Designing an antibody Fv against ribonuclease P protein component 1

The target is ribonuclease P protein component 1 from a Euryarchaeota archaeon: MSDIINLPWLSHEISITDSSDPGLIGISGKVINETRRTIEVRTRSSEIIIPKDIVTFTINSEREIVGSSVTQRPEDRIGRRYH

The starting Fv, with heavy (HC) and light (LC) chains each numbered sequentially: VH: QVQLVQSGAEVKKPGSSVKVSCKASGYTSTKSLIHWVRQAPGQGLEWIGYIFPGVGVAEYNQKFKDKATITADESTNTAYMELSSLRSEDTAVYYCARAERNSSYWGQGTLVTVSS VL: DIQMTQSPSTLSASVGDRVTITCSASSSVRSLHWYQQKPGKAPKLLIYTASNLASGVPARFSGSGSGTEFTLTISSLQPDDFATYYCHQFYLFLQTFGQGTKVEVK

Predicted structure:
Amino acid sequence: MSDIINLPWLSHEISITDSSDPGLIGISGKVINETRRTIEVRTRSSEIIIPKDIVTFTINSEREIVGSSVTQRPEDRIGRRYH
Amino acid sequence: QVQLVQSGAEVKKPGSSVKVSCKASGYTSTKSLIHWVRQAPGQGLEWIGYIFPGVGVAEYNQKFKDKATITADESTNTAYMELSSLRSEDTAVYYCARAERNSSYWGQGTLVTVSS
Amino acid sequence: DIQMTQSPSTLSASVGDRVTITCSASSSVRSLHWYQQKPGKAPKLLIYTASNLASGVPARFSGSGSGTEFTLTISSLQPDDFATYYCHQFYLFLQTFGQGTKVEVK
Repeated sequence: MSDIINLPWLSHEISITDSSDPGLIGISGKVINETRRTIEVRTRSSEIIIPKDIVTFTINSEREIVGSSVTQRPEDRIGRRYH
Repeated sequence: QVQLVQSGAEVKKPGSSVKVSCKASGYTSTKSLIHWVRQAPGQGLEWIGYIFPGVGVAEYNQKFKDKATITADESTNTAYMELSSLRSEDTAVYYCARAERNSSYWGQGTLVTVSS
Repeated sequence: DIQMTQSPSTLSASVGDRVTITCSASSSVRSLHWYQQKPGKAPKLLIYTASNLASGVPARFSGSGSGTEFTLTISSLQPDDFATYYCHQFYLFLQTFGQGTKVEVK
């Protein structure tokens, strides 16, 4: 089974499950862009840029990903070995 | 001790602009959002937007998209909010705030008064 | 837009009273917080994510609720608790505060 941490996230569902800023918890939508330190999310009515450093999230309701551990550009993250 | 210290009160004419500063001390904060909130006299709290200083990305309440510009200087741990085209209804106390998991830290507030 | 309505708008109470403040949202919210504000001072976080006590907040404060209905409770009002209380939510990137509930001495 492919690990979601090493797959493209563009167009997939993201859900923020934890954050050091509690105002970010519960944000969900489609991933429309990713940079080294950010994920851009299209929600039902808005597009926002969320910093990876301060969130824990899921992609497609799969395992939780700690955002500070994935502060790589998408092309580097997809090929990276995580432990 | 985490502290947010804002610039002093301002009196401005309609049509002008103001830039409020918010300096953080007692921590290095590449990993927190800085929020801006206002409170008009005798009124409740109104969220303006936030910035992530580590990347410089700001997000805004749609109401304030054409009014406020939020920036940060990571080297000085200072966030800024510039308000443009000031009108009398922009008279308010403006706060910066930083949220952490189980705490929030607020600046002392900056009164901006817009009058002829 | 989510409308946040607090009830009551003003509450007269005595030291020792149990105080309950409600916050109703026009649609379901996921991150609801409670703040306390005294005149001339910045707001102070009391409760985050509906029911979690913020750091340094006395145990007489508690929060409950989910979906569209949320409650802040002060089990035994103290003199330091006379203040205005705000609920706050983050929905689809629009953070909204309730209009406030002023708790004043009877």

All structures are computed, and each change in binding reflects how a prediction model scores that variant's interface, not a measurement.

What does HC F52V do to the starting design?

Predicted affinity decreases. In CDR-H2, the phenylalanine lies against target P51 and D53, whereas valine reaches only P51. The HC G54 backbone also loses its hydrogen bond to target R37, and new packing by HC K31 and L33 apparently cannot compensate.

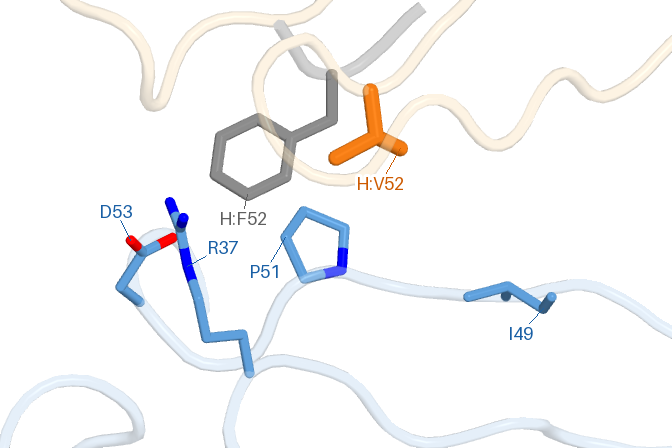
HC F52V near target R37, I49, P51 and D53, with the old side chain gray, the new one orange and target residues blue. Only one of the repeated predictions is pictured each time, with dashes for its possible hydrogen bonds; some don't hold up in repeat predictions, and the text doesn't count them.

How does LC L92I fare?

It scores above the start and becomes the incumbent. Leucine and isoleucine both touch target T43 from this CDR-L3 position, so the contacts do not explain the gain.

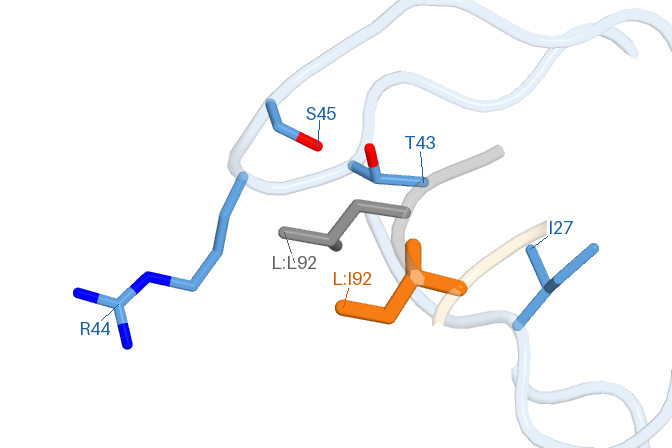
LC L92I beside target I27, T43, R44 and S45.

What happens with HC E59Y?

This candidate scores below the incumbent. The CDR-H2 glutamate rests on target I48 and hydrogen-bonds to the backbone of I49. Tyrosine keeps the packing but gives up the bond, which probably costs more than a new contact between LC I92 and target I27 returns.

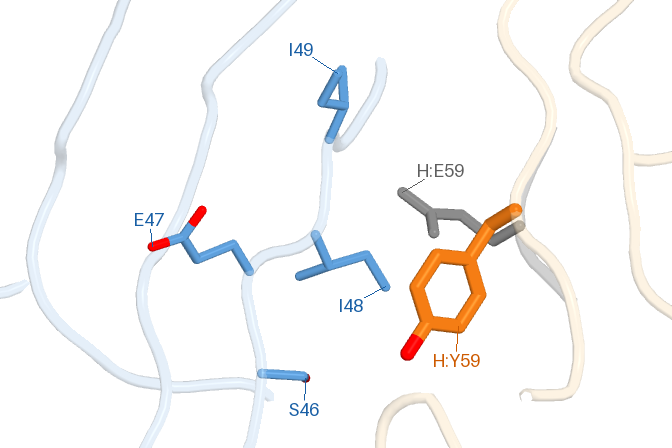
HC E59Y with target S46, E47, I48 and I49.

Where does LC F90T land?

It scores about level with the incumbent and is not kept. Threonine meets target G23 as phenylalanine does, suggesting that this CDR-L3 contact needs no aromatic ring.

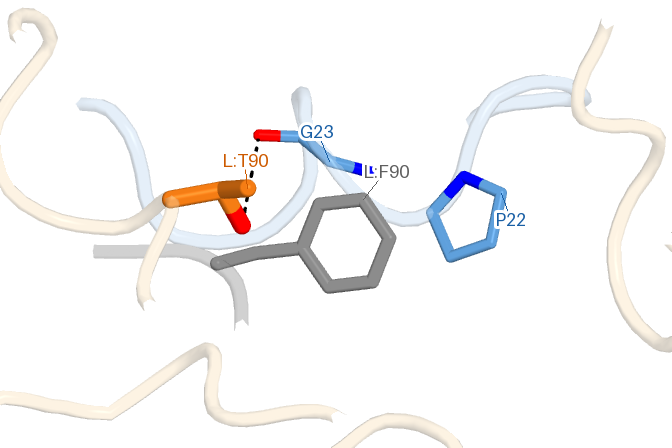
LC F90T next to target P22 and G23.

What comes of HC T30D/F52Y/R101D?

Predicted affinity decreases sharply. HC position 30, in CDR-H1, has no steady contact either way, and HC Y52 adds a hydrogen bond to target D53. In CDR-H3, HC D101 keeps a backbone bond to target S20 but loses arginine's salt bridge to D18. Turning that attraction into a possible repulsion is a plausible cause, though this candidate cannot separate the mutations.

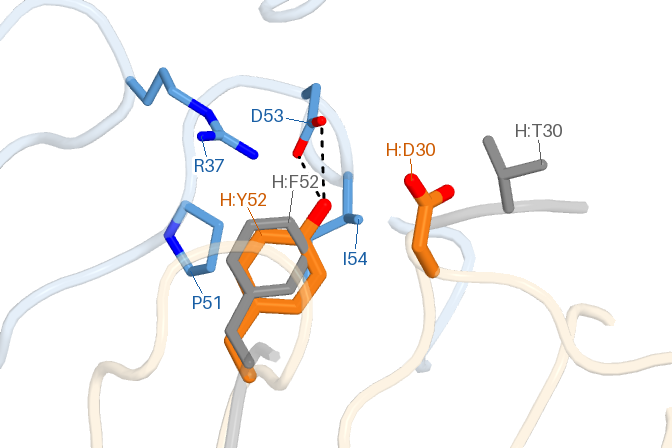
HC T30D/F52Y with target R37, P51, D53 and I54.

How does HC V55Y compare?

It scores far below the incumbent. Both side chains sit against target R37 and T38, and no contact is lost that would account for the drop. A bulky ring may simply fit this part of CDR-H2 less comfortably than valine.

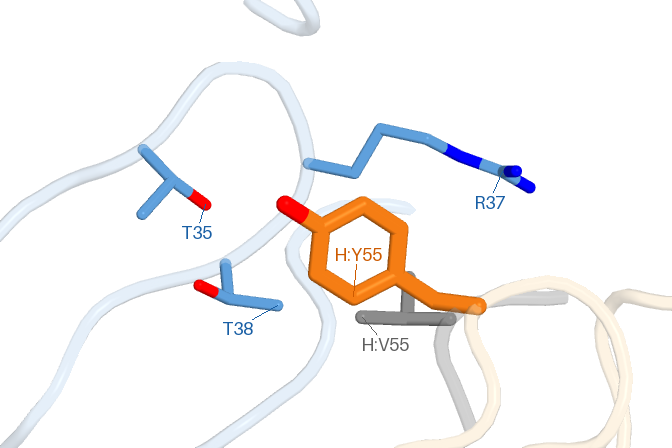
HC V55Y near target T35, R37 and T38.

What is the effect of HC E59K?

There is a large decrease in predicted affinity. Lysine only grazes target E47 and I49, giving up the I48 packing and the I49 backbone bond. HC L33 and F52 also lose touch with target I54 and D53, respectively. Glutamate can accept a hydrogen bond from a backbone amide and charged lysine cannot, so, as with tyrosine, the missing bond probably matters.

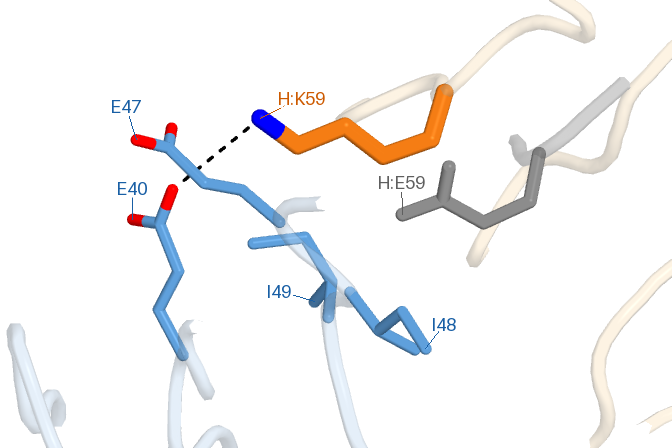
HC E59K with target E40, E47, I48 and I49.

What about HC Y50E?

The candidate scores far below the incumbent. This CDR-H2 tyrosine leans on target L24, while glutamate finds no steady partner. A charge is probably a poor substitute for a ring beside that hydrophobic side chain.

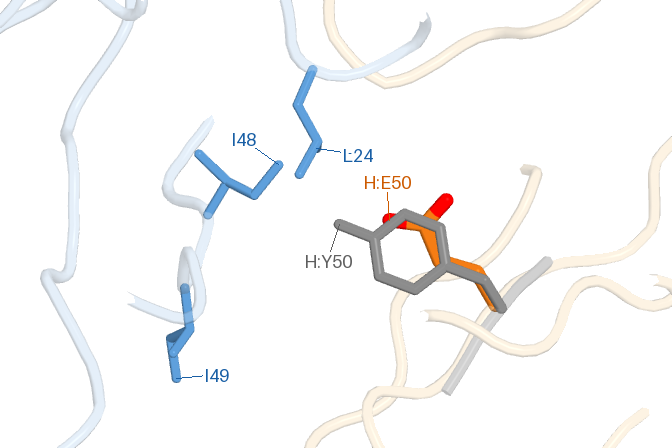
HC Y50E beside target L24, I48 and I49.

How does HC F52N turn out?

Predicted affinity decreases steeply. The incumbent's phenylalanine spans target P51, D53 and I54, but with asparagine the binder cannot be placed reliably. The new contacts are therefore unknown, although the result fits a need for a broad ring here.

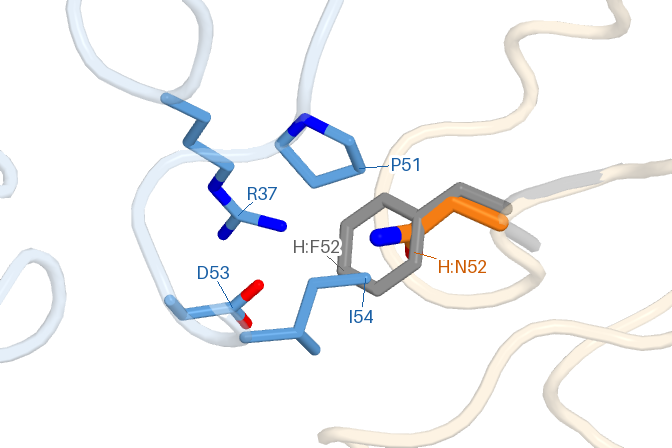
HC F52N near target R37, P51, D53 and I54.

What follows from HC K31R/F52E with LC R30H?

Together they score far below the incumbent, and the modelled binding geometry is uncertain. Beforehand, HC K31 sits near the like charge of target R37, HC F52 covers its patch, and LC R30 in CDR-L1 touches target G26. Replacing the ring with an acid near target D53 is a reasonable suspect, but the other mutations may contribute.

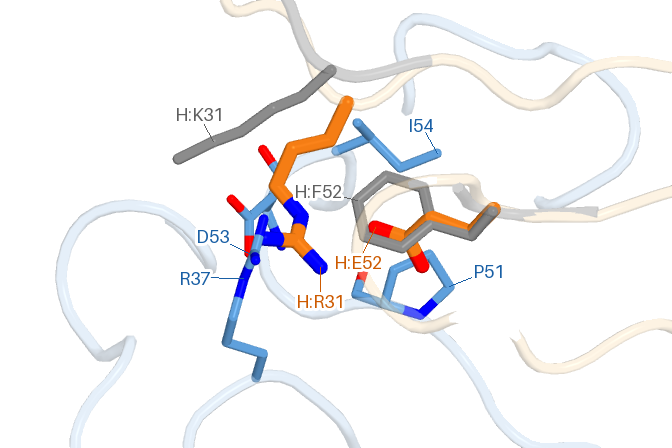
HC K31R/F52E laid onto the earlier design's pose, with target R37, P51, D53 and I54.

What does HC F52Y do alone?

Predicted affinity increases, making this the incumbent, with LC L92I carried along. Tyrosine preserves the packing on target P51, D53 and I54 and adds a hydrogen bond to D53, a natural partner for its hydroxyl. That seems to outweigh a lost backbone bond between HC R101 and target S20. It also points to HC T30D, R101D or both as the source of their earlier combination's drop.

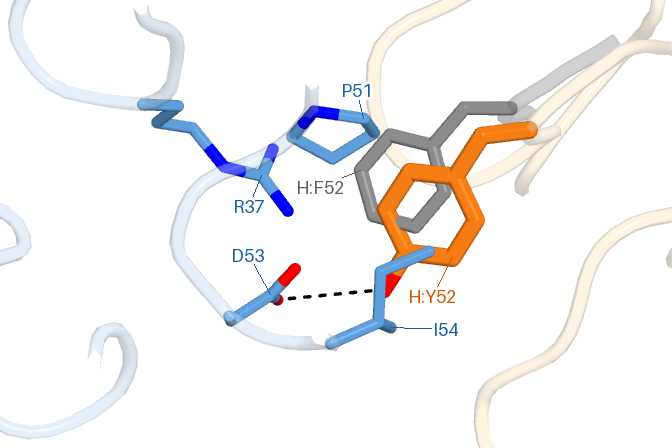
HC F52Y with target R37, P51, D53 and I54.

How does HC N102K with LC I92G/F93N fare?

It scores above the incumbent, and all three mutations are kept. HC position 102, in CDR-H3, has no steady contact before or after. LC G92 gives up a faint touch on target I27 and takes over the backbone bond to G23 from LC position 93. There, asparagine still meets target I48 and adds hydrogen bonds to S46 and the E47 backbone. LC Y91 gains packing on target I27 and a bond to the S28 backbone. This polar network plausibly explains the gain, though no single mutation can be credited.

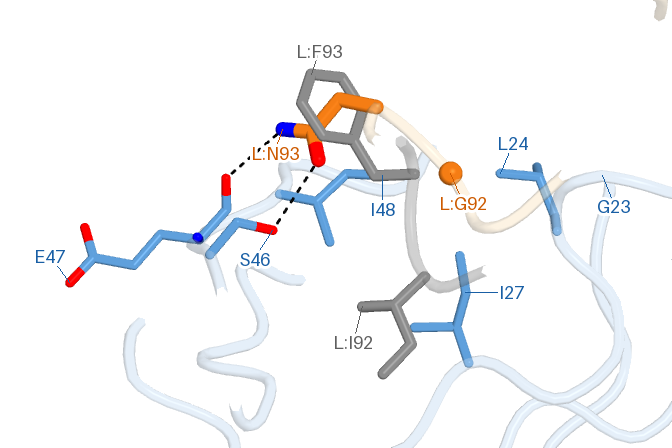
LC I92G/F93N, with the old binder laid onto the new pose, near target G23, I27, S46, E47 and I48.

Where does HC G54E/V55Y/E59L land?

It scores below the incumbent. HC E54 brings a like charge near target D53, and HC L59 keeps the I48 packing without the bond to target I49. HC Y55 extends beyond target R37 to P51 and D53, hydrogen-bonding to the latter, and HC K31 gains a salt bridge to the same aspartate. Yet LC Y91 and G92 lose their bonds to the target backbone, and the gains apparently do not cover the costs.

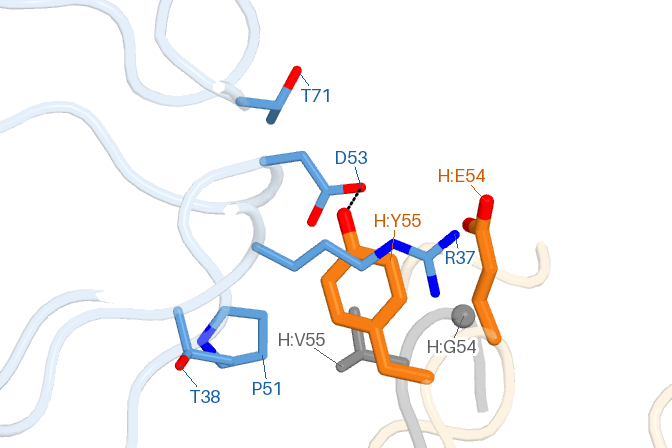
HC G54E/V55Y beside target R37, T38, P51 and D53.

What happens with HC L33Y/Y50W/Y52L?

Predicted affinity decreases, and the binder shifts position. In CDR-H1, HC Y33 keeps target L24 but trades D21 and I54 for P51 and an I49 backbone bond. HC W50 only brushes target I48, and HC L52 retains just P51. HC H35 loses its hydrogen bond to target D21, while HC K102 gains a salt bridge to target D18. The lost bonds to target D21 and D53 may matter, but too much moves to blame one mutation.

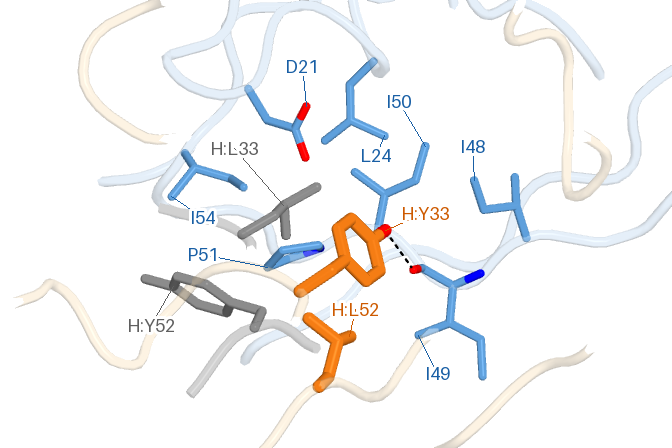
HC L33Y/Y52L with target D21, L24, I49, P51 and I54.

How does HC V57M compare?

This candidate scores below the incumbent. Methionine lies against target I49 from CDR-H2 as valine does, so its extra length brings no new partner. The backbone bond between LC G92 and target G23 also disappears, which may contribute.

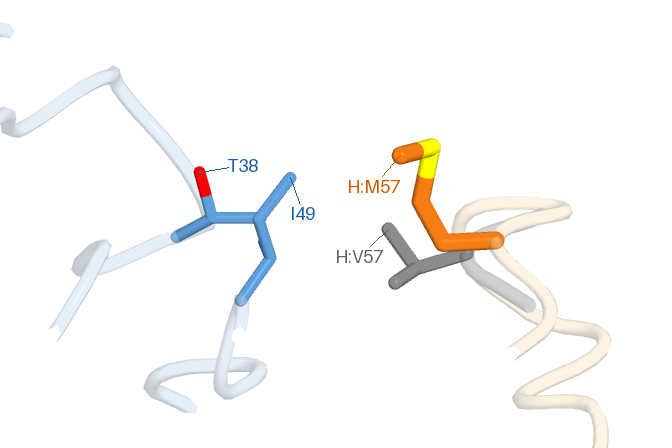
HC V57M near target T38 and I49.

What is the effect of LC S31N?

Predicted affinity increases, and the mutation is kept. In CDR-L1, serine skims target P22, while asparagine skims both P22 and I25. Such faint contacts leave the gain largely unexplained.

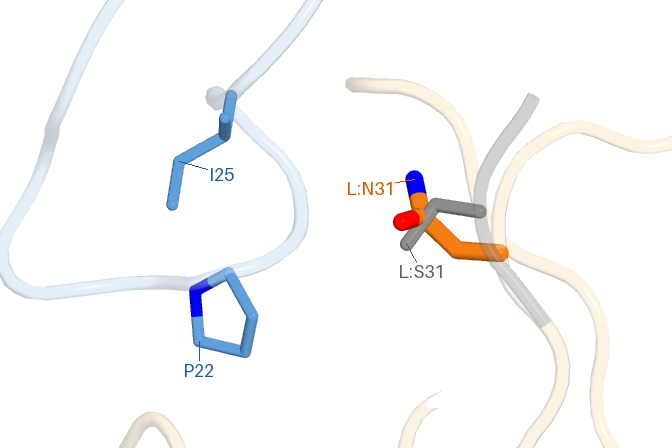
LC S31N beside target P22 and I25.

Which design is best overall?

The last incumbent scores far above the start and differs from it by HC F52Y/N102K and LC S31N/L92G/F93N: VH: QVQLVQSGAEVKKPGSSVKVSCKASGYTSTKSLIHWVRQAPGQGLEWIGYIYPGVGVAEYNQKFKDKATITADESTNTAYMELSSLRSEDTAVYYCARAERKSSYWGQGTLVTVSS VL: DIQMTQSPSTLSASVGDRVTITCSASSSVRNLHWYQQKPGKAPKLLIYTASNLASGVPARFSGSGSGTEFTLTISSLQPDDFATYYCHQFYGNLQTFGQGTKVEVK

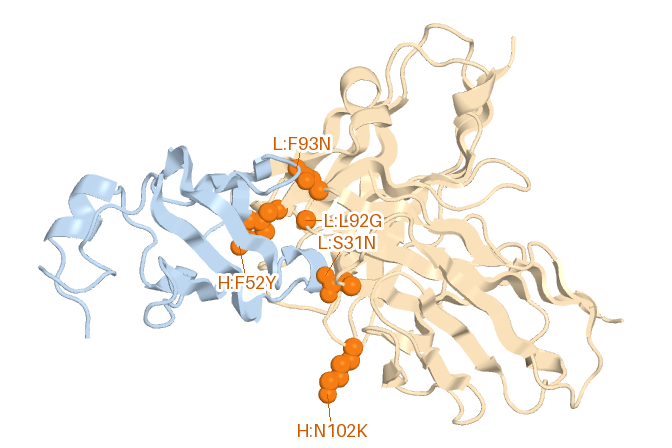
The final complex, with the target pale blue, the binder pale orange and side chains that differ from the start as orange spheres.

What does this target want from a binder?

The predictions favor an aromatic ring at HC 52 over target P51, D53 and I54, preferably tyrosine with its hydrogen bond. They also favor glutamate at HC 59 for the target I49 backbone, tyrosine at HC 50 near target L24, and compact valines at HC 55 and 57.

Evidence from combined mutations supports keeping HC R101 paired with target D18, and HC L33 and H35 against target D21. It likewise supports glycine at LC 92 and asparagine at LC 93, bonding to target G23, S46 and E47. Asparagine is preferred to serine at LC 31, while LC 90 tolerates threonine.

The predictions argue against shrinking HC 52, enlarging HC 55 or 57, replacing HC E59 or putting an acid at HC 50. More tentatively, they disfavor negative charge near target D18 and D53.